Biochemist: What surface does this minibinder cover on its target, a condensation domain-containing protein?

The target sequence, possibly one domain of the protein: MNDALTLHELAVPLTLDELAVPLRALRLLAADFGHLPAPCAHVSTIYPNQLKLSFHDGLTDFETWRDALGIAPDAVDCREQGGGQTRALSLTTDYAGAELRLVAYGDVLAPATAAGRDVR

The 66-residue starting binder: MEELLAIALYIWKVLVQDMFETEGEIEDEQSPRKKELLKEEFMGYKIEIAIVLEIIATLEEIIKNN

Predicted structure:
Amino acid sequence: MNDALTLHELAVPLTLDELAVPLRALRLLAADFGHLPAPCAHVSTIYPNQLKLSFHDGLTDFETWRDALGIAPDAVDCREQGGGQTRALSLTTDYAGAELRLVAYGDVLAPATAAGRDVR
Amino acid sequence: MEELLAIALYIWKVLVQDMFETEGEIEDEQSPRKKELLKEEFMGYKIEIAIVLEIIATLEEIIKNN
Repeated sequence: MNDALTLHELAVPLTLDELAVPLRALRLLAADFGHLPAPCAHVSTIYPNQLKLSFHDGLTDFETWRDALGIAPDAVDCREQGGGQTRALSLTTDYAGAELRLVAYGDVLAPATAAGRDVR
Repeated sequence: MEELLAIALYIWKVLVQDMFETEGEIEDEQSPRKKELLKEEFMGYKIEIAIVLEIIATLEEIIKNN
């Protein structure tokens, strides 16, 4: 065994208490930004300090949230994903002790039929 | 019935977008253990996508044969 594992790398399912920080951050977002478009919110046992907000209906809601959080456009990463099938915008910032990550997606190819897909 | 198809297509889109995000996380992750966990998550999305595509195909056939 040639890898040294950190506490996070050894983490088998955490207790719910160990996700308290991103959960509290989500409650604070709801209190402070409740008028903004609703994201899909995710917490992760792999990244237990992270709160991820996903915007699946284009880029406009992501930009609204970025502006409301006071984050400059030049802090946004742009990345092609899926071999160029989609483009993702993302940013990461600290919020209420959590690592807050926002991600939005450009185009995704519509399915033609199940038989027409390259992936099985 | 067309509303159900629209819902299934939306679910498909979200799953694909989440799968691609996980793919990016795999590429960026340096920990072999976290990378393995992310690959398991990625495979989960692939399975869910396959199921949703079967639902979409069924709904399209039903609509076509109305």

Structural biologist: It covers several strands and their neighboring loops. The binder's first helix runs past target His56 and Asp57 and across strand residues including Lys52, Arg79, Arg101 and Tyr105. Its connecting loop and second helix meet target Ile46 and Tyr47, and both helices reach the target's C-terminal stretch. All structures and binding effects here are computed, and none has been checked by experiment. Each variant is compared with the parent, the best design up to that point.

Biochemist: What happens when binder Tyr10 goes to His?

Structural biologist: Predicted binding is essentially unchanged. In the first helix, Tyr10 lies against target Asp57 and hydrogen-bonds to it, whereas the shorter His only grazes it. That bond appears dispensable here, and the starting design remains the parent.

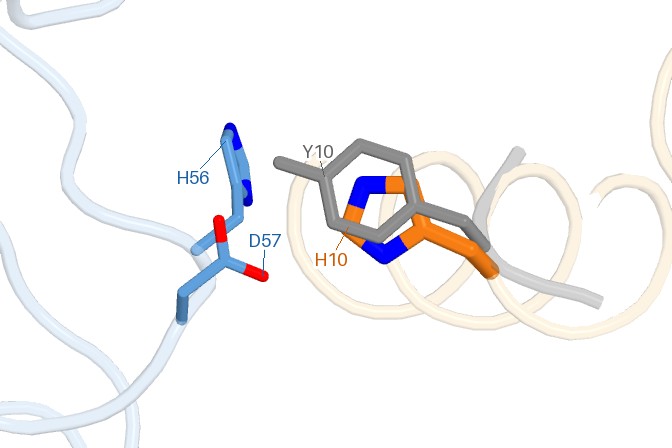
Tyr10 to His near target His56 and Asp57, with the old side chain gray, the new one orange and target residues blue. Throughout, dashed lines are the polar contacts of just the one model drawn; the description keeps to bonds found in a majority of the models.

Biochemist: And Glu21 to Tyr, farther along that helix?

Structural biologist: That brings a predicted gain and becomes the parent. Glu21 forms salt bridges with target Lys52 and Arg101 and rests against Tyr105. The new ring contacts target Lys52, Val103 and Tyr105, with a hydrogen bond to Arg101. Covering nonpolar surface plausibly outweighs losing those salt bridges, along with one from binder Glu25 to target Lys52.

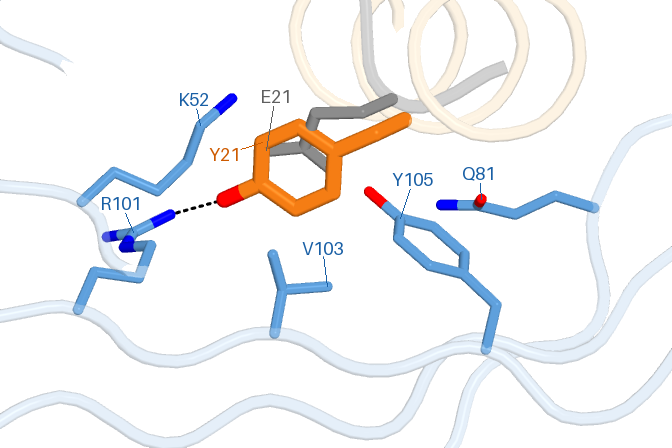
Glu21 to Tyr among target Lys52, Arg101, Val103 and Tyr105.

Biochemist: What about Tyr10 to Phe with Glu60 to Ser?

Structural biologist: The prediction stays level, so neither is kept. Lacking the hydroxyl, Phe10 loses the hydrogen bond to target Asp57 and only brushes it and His56. In the second helix, Ser60 gives up the glutamate's salt bridge to target Arg117. Neither polar link seems essential.

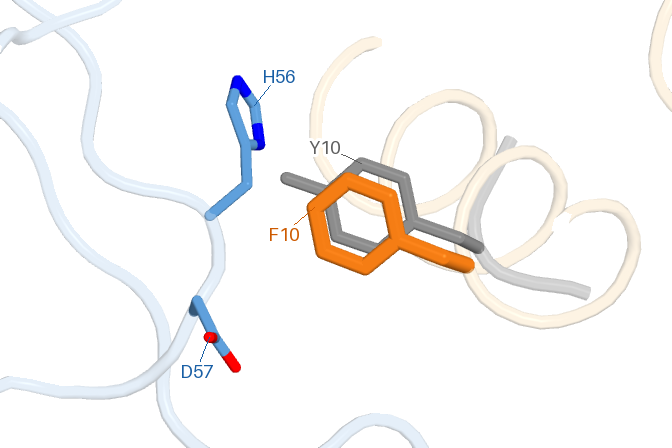
Tyr10 to Phe beside target His56 and Asp57.

Biochemist: How does Phe20 to Leu fare alongside Glu29 to Trp?

Structural biologist: It suffers a large predicted loss and is dropped. In the first helix, Phe20 covers target Gln81, Gly82, Gln85 and Thr86, while Leu reaches only Gln81 and Gly82. In the loop, Trp29 retains a hydrogen bond to target Tyr47 and adds packing, and binder Glu25 also engages that tyrosine. However, binder Asp18, Tyr21 and Glu27 lose their respective links to target His56, Lys52 and Arg79. This wider disturbance may explain the loss, but I cannot assign it to either mutation.

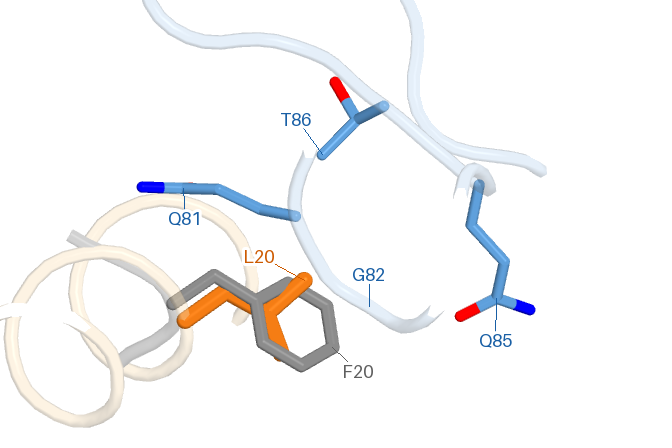
Phe20 to Leu near target Gln81, Gly82, Gln85 and Thr86.

Biochemist: Take Gln17 to Met together with Leu37 to Glu.

Structural biologist: There is no clear predicted change, and the parent stands. Met17 trades the glutamine's hydrogen bond to target His56 for packing, keeps contact with Tyr105 and leaves Val108. Glu37, in the second helix, leans on target Ile46 as Leu does. Binder Lys13 loses its bonds to target His56 and Asp57, and binder Tyr21 leaves target Lys52. The contacts do not explain why this costs so little.

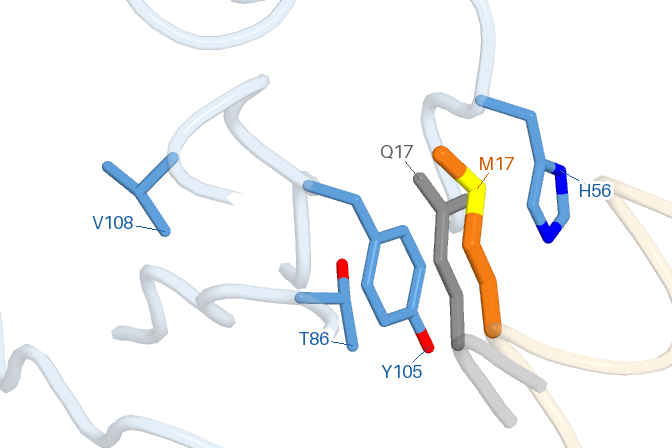
Gln17 to Met with target His56, Thr86, Tyr105 and Val108.

Biochemist: What does Lys64 to Ala do?

Structural biologist: It is neutral in the prediction and is not retained. Near the end of the second helix, neither side chain makes lasting contact with the target.

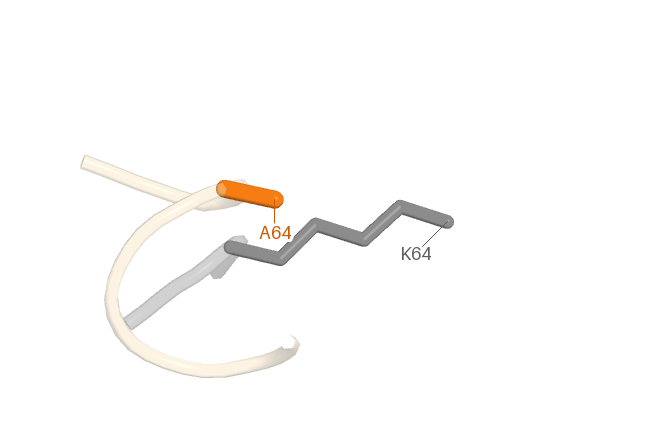
Lys64 to Ala, with no target residue close enough to draw.

Biochemist: And Leu5 to Arg combined with Tyr10 to Phe?

Structural biologist: Predicted binding matches the parent's, so both are set aside. Position 5, early in the first helix, has no stable target partner either way. Phe10 again gives up the bond to target Asp57, and binder Asp18 loses its hydrogen bond to target His56, without evident cost.

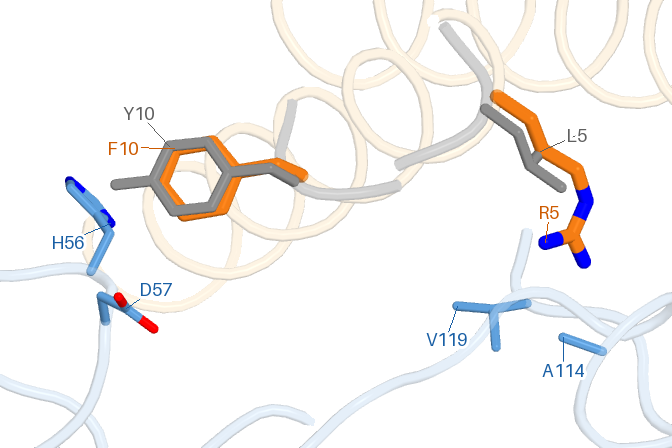
Tyr10 to Phe and Leu5 to Arg, with target His56, Asp57, Ala114 and Val119.

Biochemist: In the second helix, what about Arg33 to Tyr with Ile56 to Val?

Structural biologist: Neither a gain nor a loss is predicted, and the parent stays. Position 33 has no persistent contact before or after, and shortening Ile56 removes only a glancing touch on target Arg117.

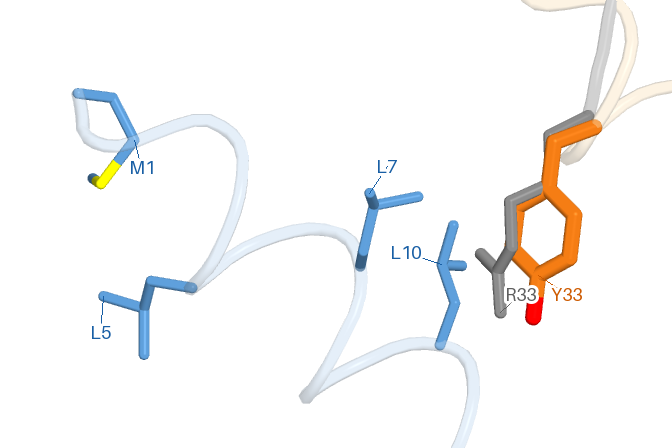
Arg33 to Tyr near target Met1, Leu5, Leu7 and Leu10.

Biochemist: And Arg33 to Lys by itself?

Structural biologist: That also ties with the parent in predicted binding and is left behind. The positive charge is preserved, and neither residue settles against the target.

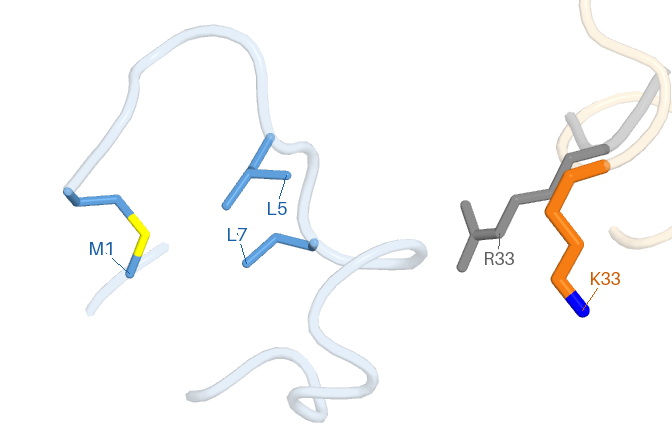
Arg33 to Lys near target Met1, Leu5 and Leu7.

Biochemist: What comes of Ile56 to Tyr plus Glu60 to Ile?

Structural biologist: Expected binding hardly moves, although the binder shifts on the target. Position 56 swaps a faint contact with target Arg117 for one with Ala112, and Ile60 cannot keep the salt bridge to that arginine. This end of the second helix seems to contribute little, and the parent is unchanged.

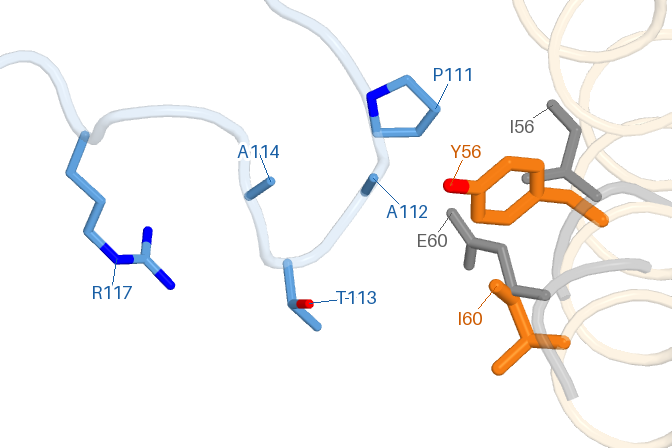
Ile56 to Tyr and Glu60 to Ile, with target Pro111, Ala112 and Arg117.

Biochemist: Back in the first helix, how about Ile11 to Arg?

Structural biologist: The predicted effect is negligible, so the parent keeps Ile. A charged side chain replaces a hydrophobic one, but neither holds on to the target.

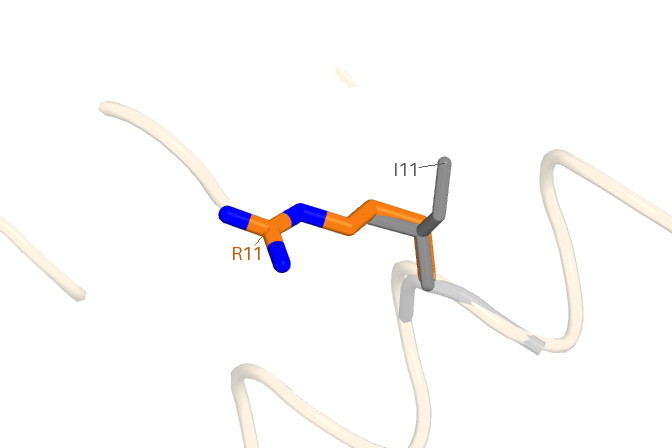
Ile11 to Arg, with no target residue near enough to show.

Biochemist: What about Pro32 to Glu with Glu36 to Ile?

Structural biologist: They leave predicted binding where it is and are not carried forward. Early in the second helix, position 32 stays free of steady contacts. Ile36, unlike the glutamate, nestles against target Leu10, and binder Ile56 settles onto target Arg117. Extra contact at the margins apparently need not help.

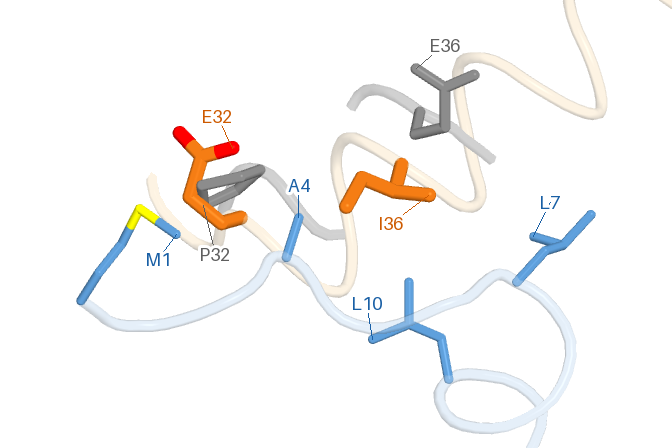
Glu36 to Ile and Pro32 to Glu, with target Met1, Ala4, Leu7 and Leu10.

Biochemist: Suppose Tyr21 goes to Leu and Glu23 to Lys.

Structural biologist: The pair comes out even in the prediction, so Tyr21 stays. Leu21 still contacts target Val103 but lacks the ring's links to Lys52, Tyr105 and Arg101. Position 23 moves from skimming target Gly82 to skimming Gln81. Binder Glu25 gains a salt bridge to target Arg101, while binder Phe20 leaves target Gln85. Hydrophobic contact with Val103 may be what matters at position 21, though the new bridge could be compensating.

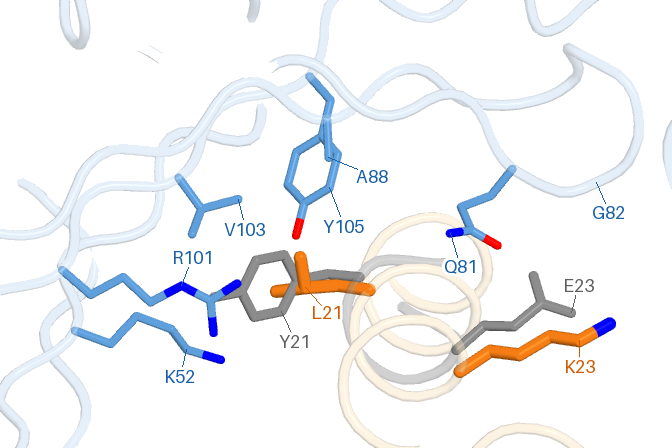
Tyr21 to Leu and Glu23 to Lys among target Lys52, Gln81, Arg101, Val103 and Tyr105.

Biochemist: How does Tyr10 to His do with Phe20 to Gly?

Structural biologist: A gain is predicted, and this variant becomes the parent. His10 loses the tyrosine's hydrogen bond to target Asp57, and Gly20 exchanges the ring's broad packing for a light touch on target Gln81. The binder repositions, and its Gly24 backbone hydrogen-bonds to target Arg79, which loses its salt bridge to binder Glu27. Removing bulk may let the helix seat more favorably. His10 alone is neutral in the starting design, which hints at Gly20, but no variant isolates the glycine.

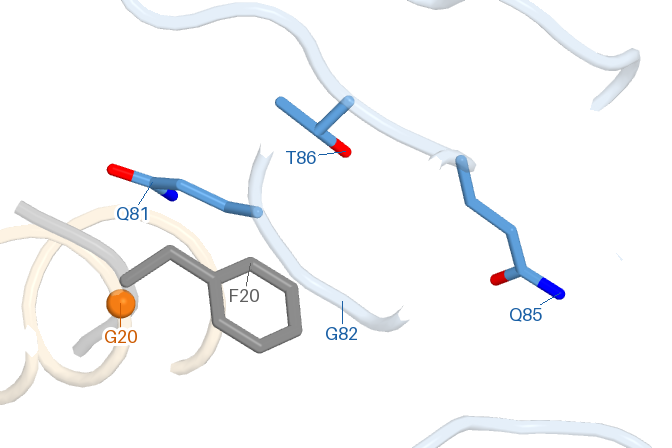
Phe20 to Gly beside target Gln81, Gly82, Gln85 and Thr86.

Biochemist: What is the effect of Glu54 to His?

Structural biologist: Nothing appreciable is predicted, and Glu54 remains. This second-helix position has no regular target partner with either residue.

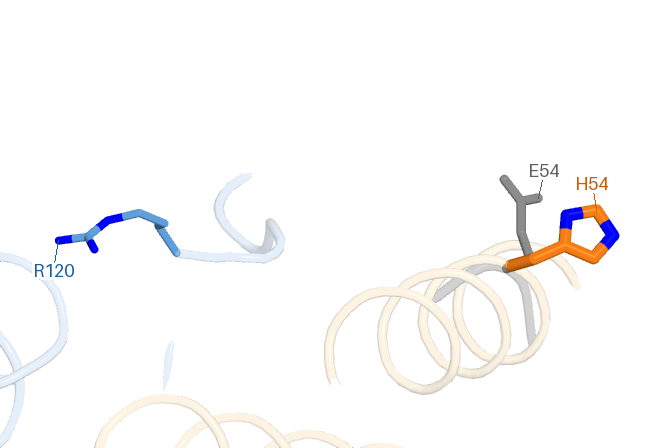
Glu54 to His with target Arg120.

Biochemist: And Gly20 to Leu with Ile49 to Val?

Structural biologist: The result is a predicted loss, so the parent holds. Where Gly20 scarcely meets target Gln81, Leu presses against Gln81, Gly82 and Gln85. Target Arg79 regains binder Glu27 but loses the Gly24 backbone bond, and binder Gln17 switches from packing to hydrogen bonding with target His56. Position 49, in the second helix, has no lasting target contact either way. Bulk at position 20 plausibly undoes the seating, though Val49 could affect the binder's own fold.

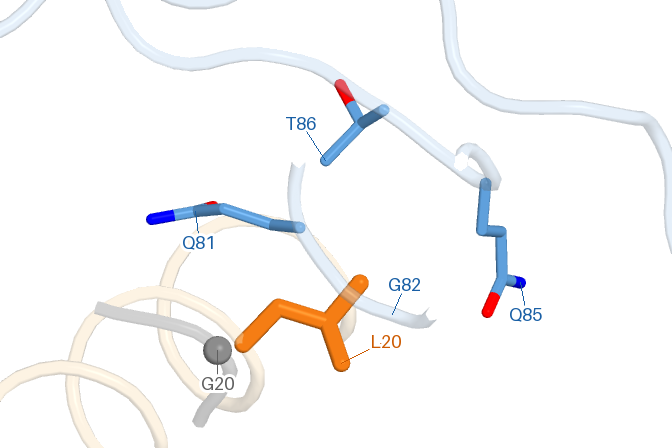
Gly20 to Leu beside target Gln81, Gly82, Gln85 and Thr86.

Biochemist: What about Lys13 to Arg, in the first helix?

Structural biologist: Modeled binding is about equal, and Lys stays. Both form a salt bridge with target Asp57 and a hydrogen bond to the His56 backbone, so either long, positive side chain seems to suit this loop.

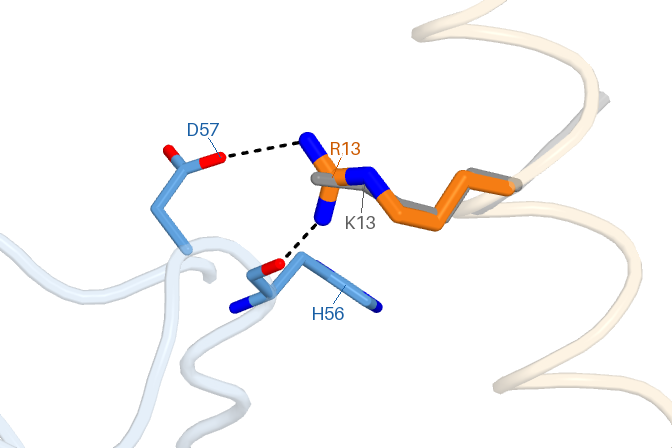
Lys13 to Arg at target His56 and Asp57.

Biochemist: How about the charge reversal Glu27 to Lys?

Structural biologist: It makes little predicted difference and is not adopted. At the end of the first helix, Glu27 only grazes target Arg79 in this parent, so there is probably little to lose when Lys makes no steady contact.

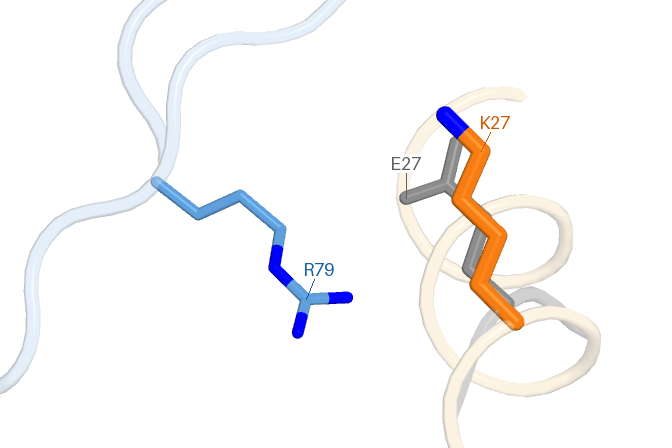
Glu27 to Lys near target Arg79.

Biochemist: And Ile11 to Arg on the current parent?

Structural biologist: Here it yields a predicted gain and is kept. Neither residue engages the target steadily, but neighboring binder His10 now lies against target Asp57 and hydrogen-bonds to it. The effect may therefore be indirect, which would fit the same mutation being neutral in the parent with Tyr10 and Phe20.

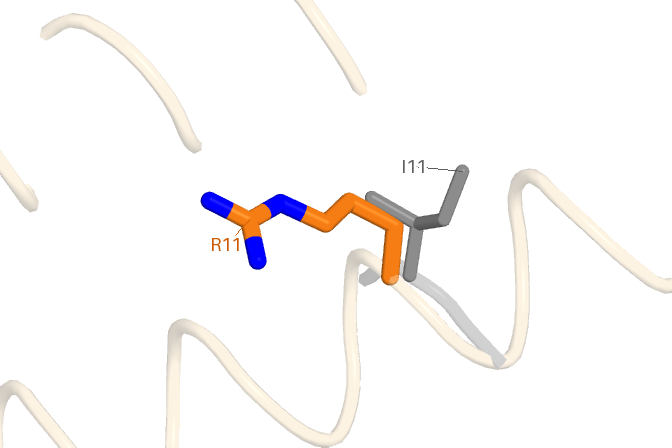
Ile11 to Arg, with no target residue within drawing range.

Biochemist: Which design is best overall?

Structural biologist: That one, with a large predicted gain over the start and a confidently modeled interface. It carries Tyr10 to His, Ile11 to Arg, Phe20 to Gly and Glu21 to Tyr.

Its sequence: MEELLAIALHRWKVLVQDMGYTEGEIEDEQSPRKKELLKEEFMGYKIEIAIVLEIIATLEEIIKNN

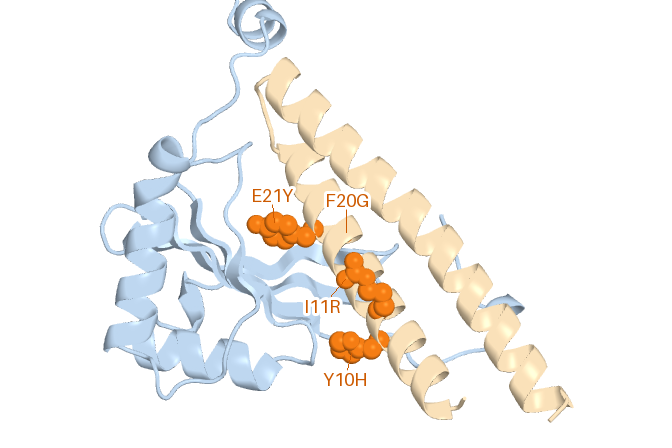
The whole final complex, with the target pale blue, the binder pale orange and side chains that differ from the start as orange spheres.

Biochemist: So what does this target want from a binder?

Structural biologist: The predictions favor an interface carried mainly by the first helix. Target His56 and Asp57 are met by Lys or Arg at binder position 13, with Val14, Gln17 and Asp18 around the histidine, and by His10 when Arg11 accompanies it. At position 21 they favor Tyr over Glu, covering target Val103 and its neighbors, and Leu may also serve. Gly is preferred at position 20, in designs where the binder's Gly24 backbone reaches target Arg79.

Binder Asp28 pairs its negative charge with that arginine, Glu29 hydrogen-bonds to target Tyr47, and binder Lys34, Leu37 and Leu38 lay their carbon chains against target Ile46, though no variant tests these individually.

The predictions argue against Leu at position 20, which appears in both losing variants, and especially against pairing it with Trp29. They show no reward for the second-helix mutations tried, and they suggest judging a side chain by how the whole helix sits, since more local contact need not bring a predicted gain.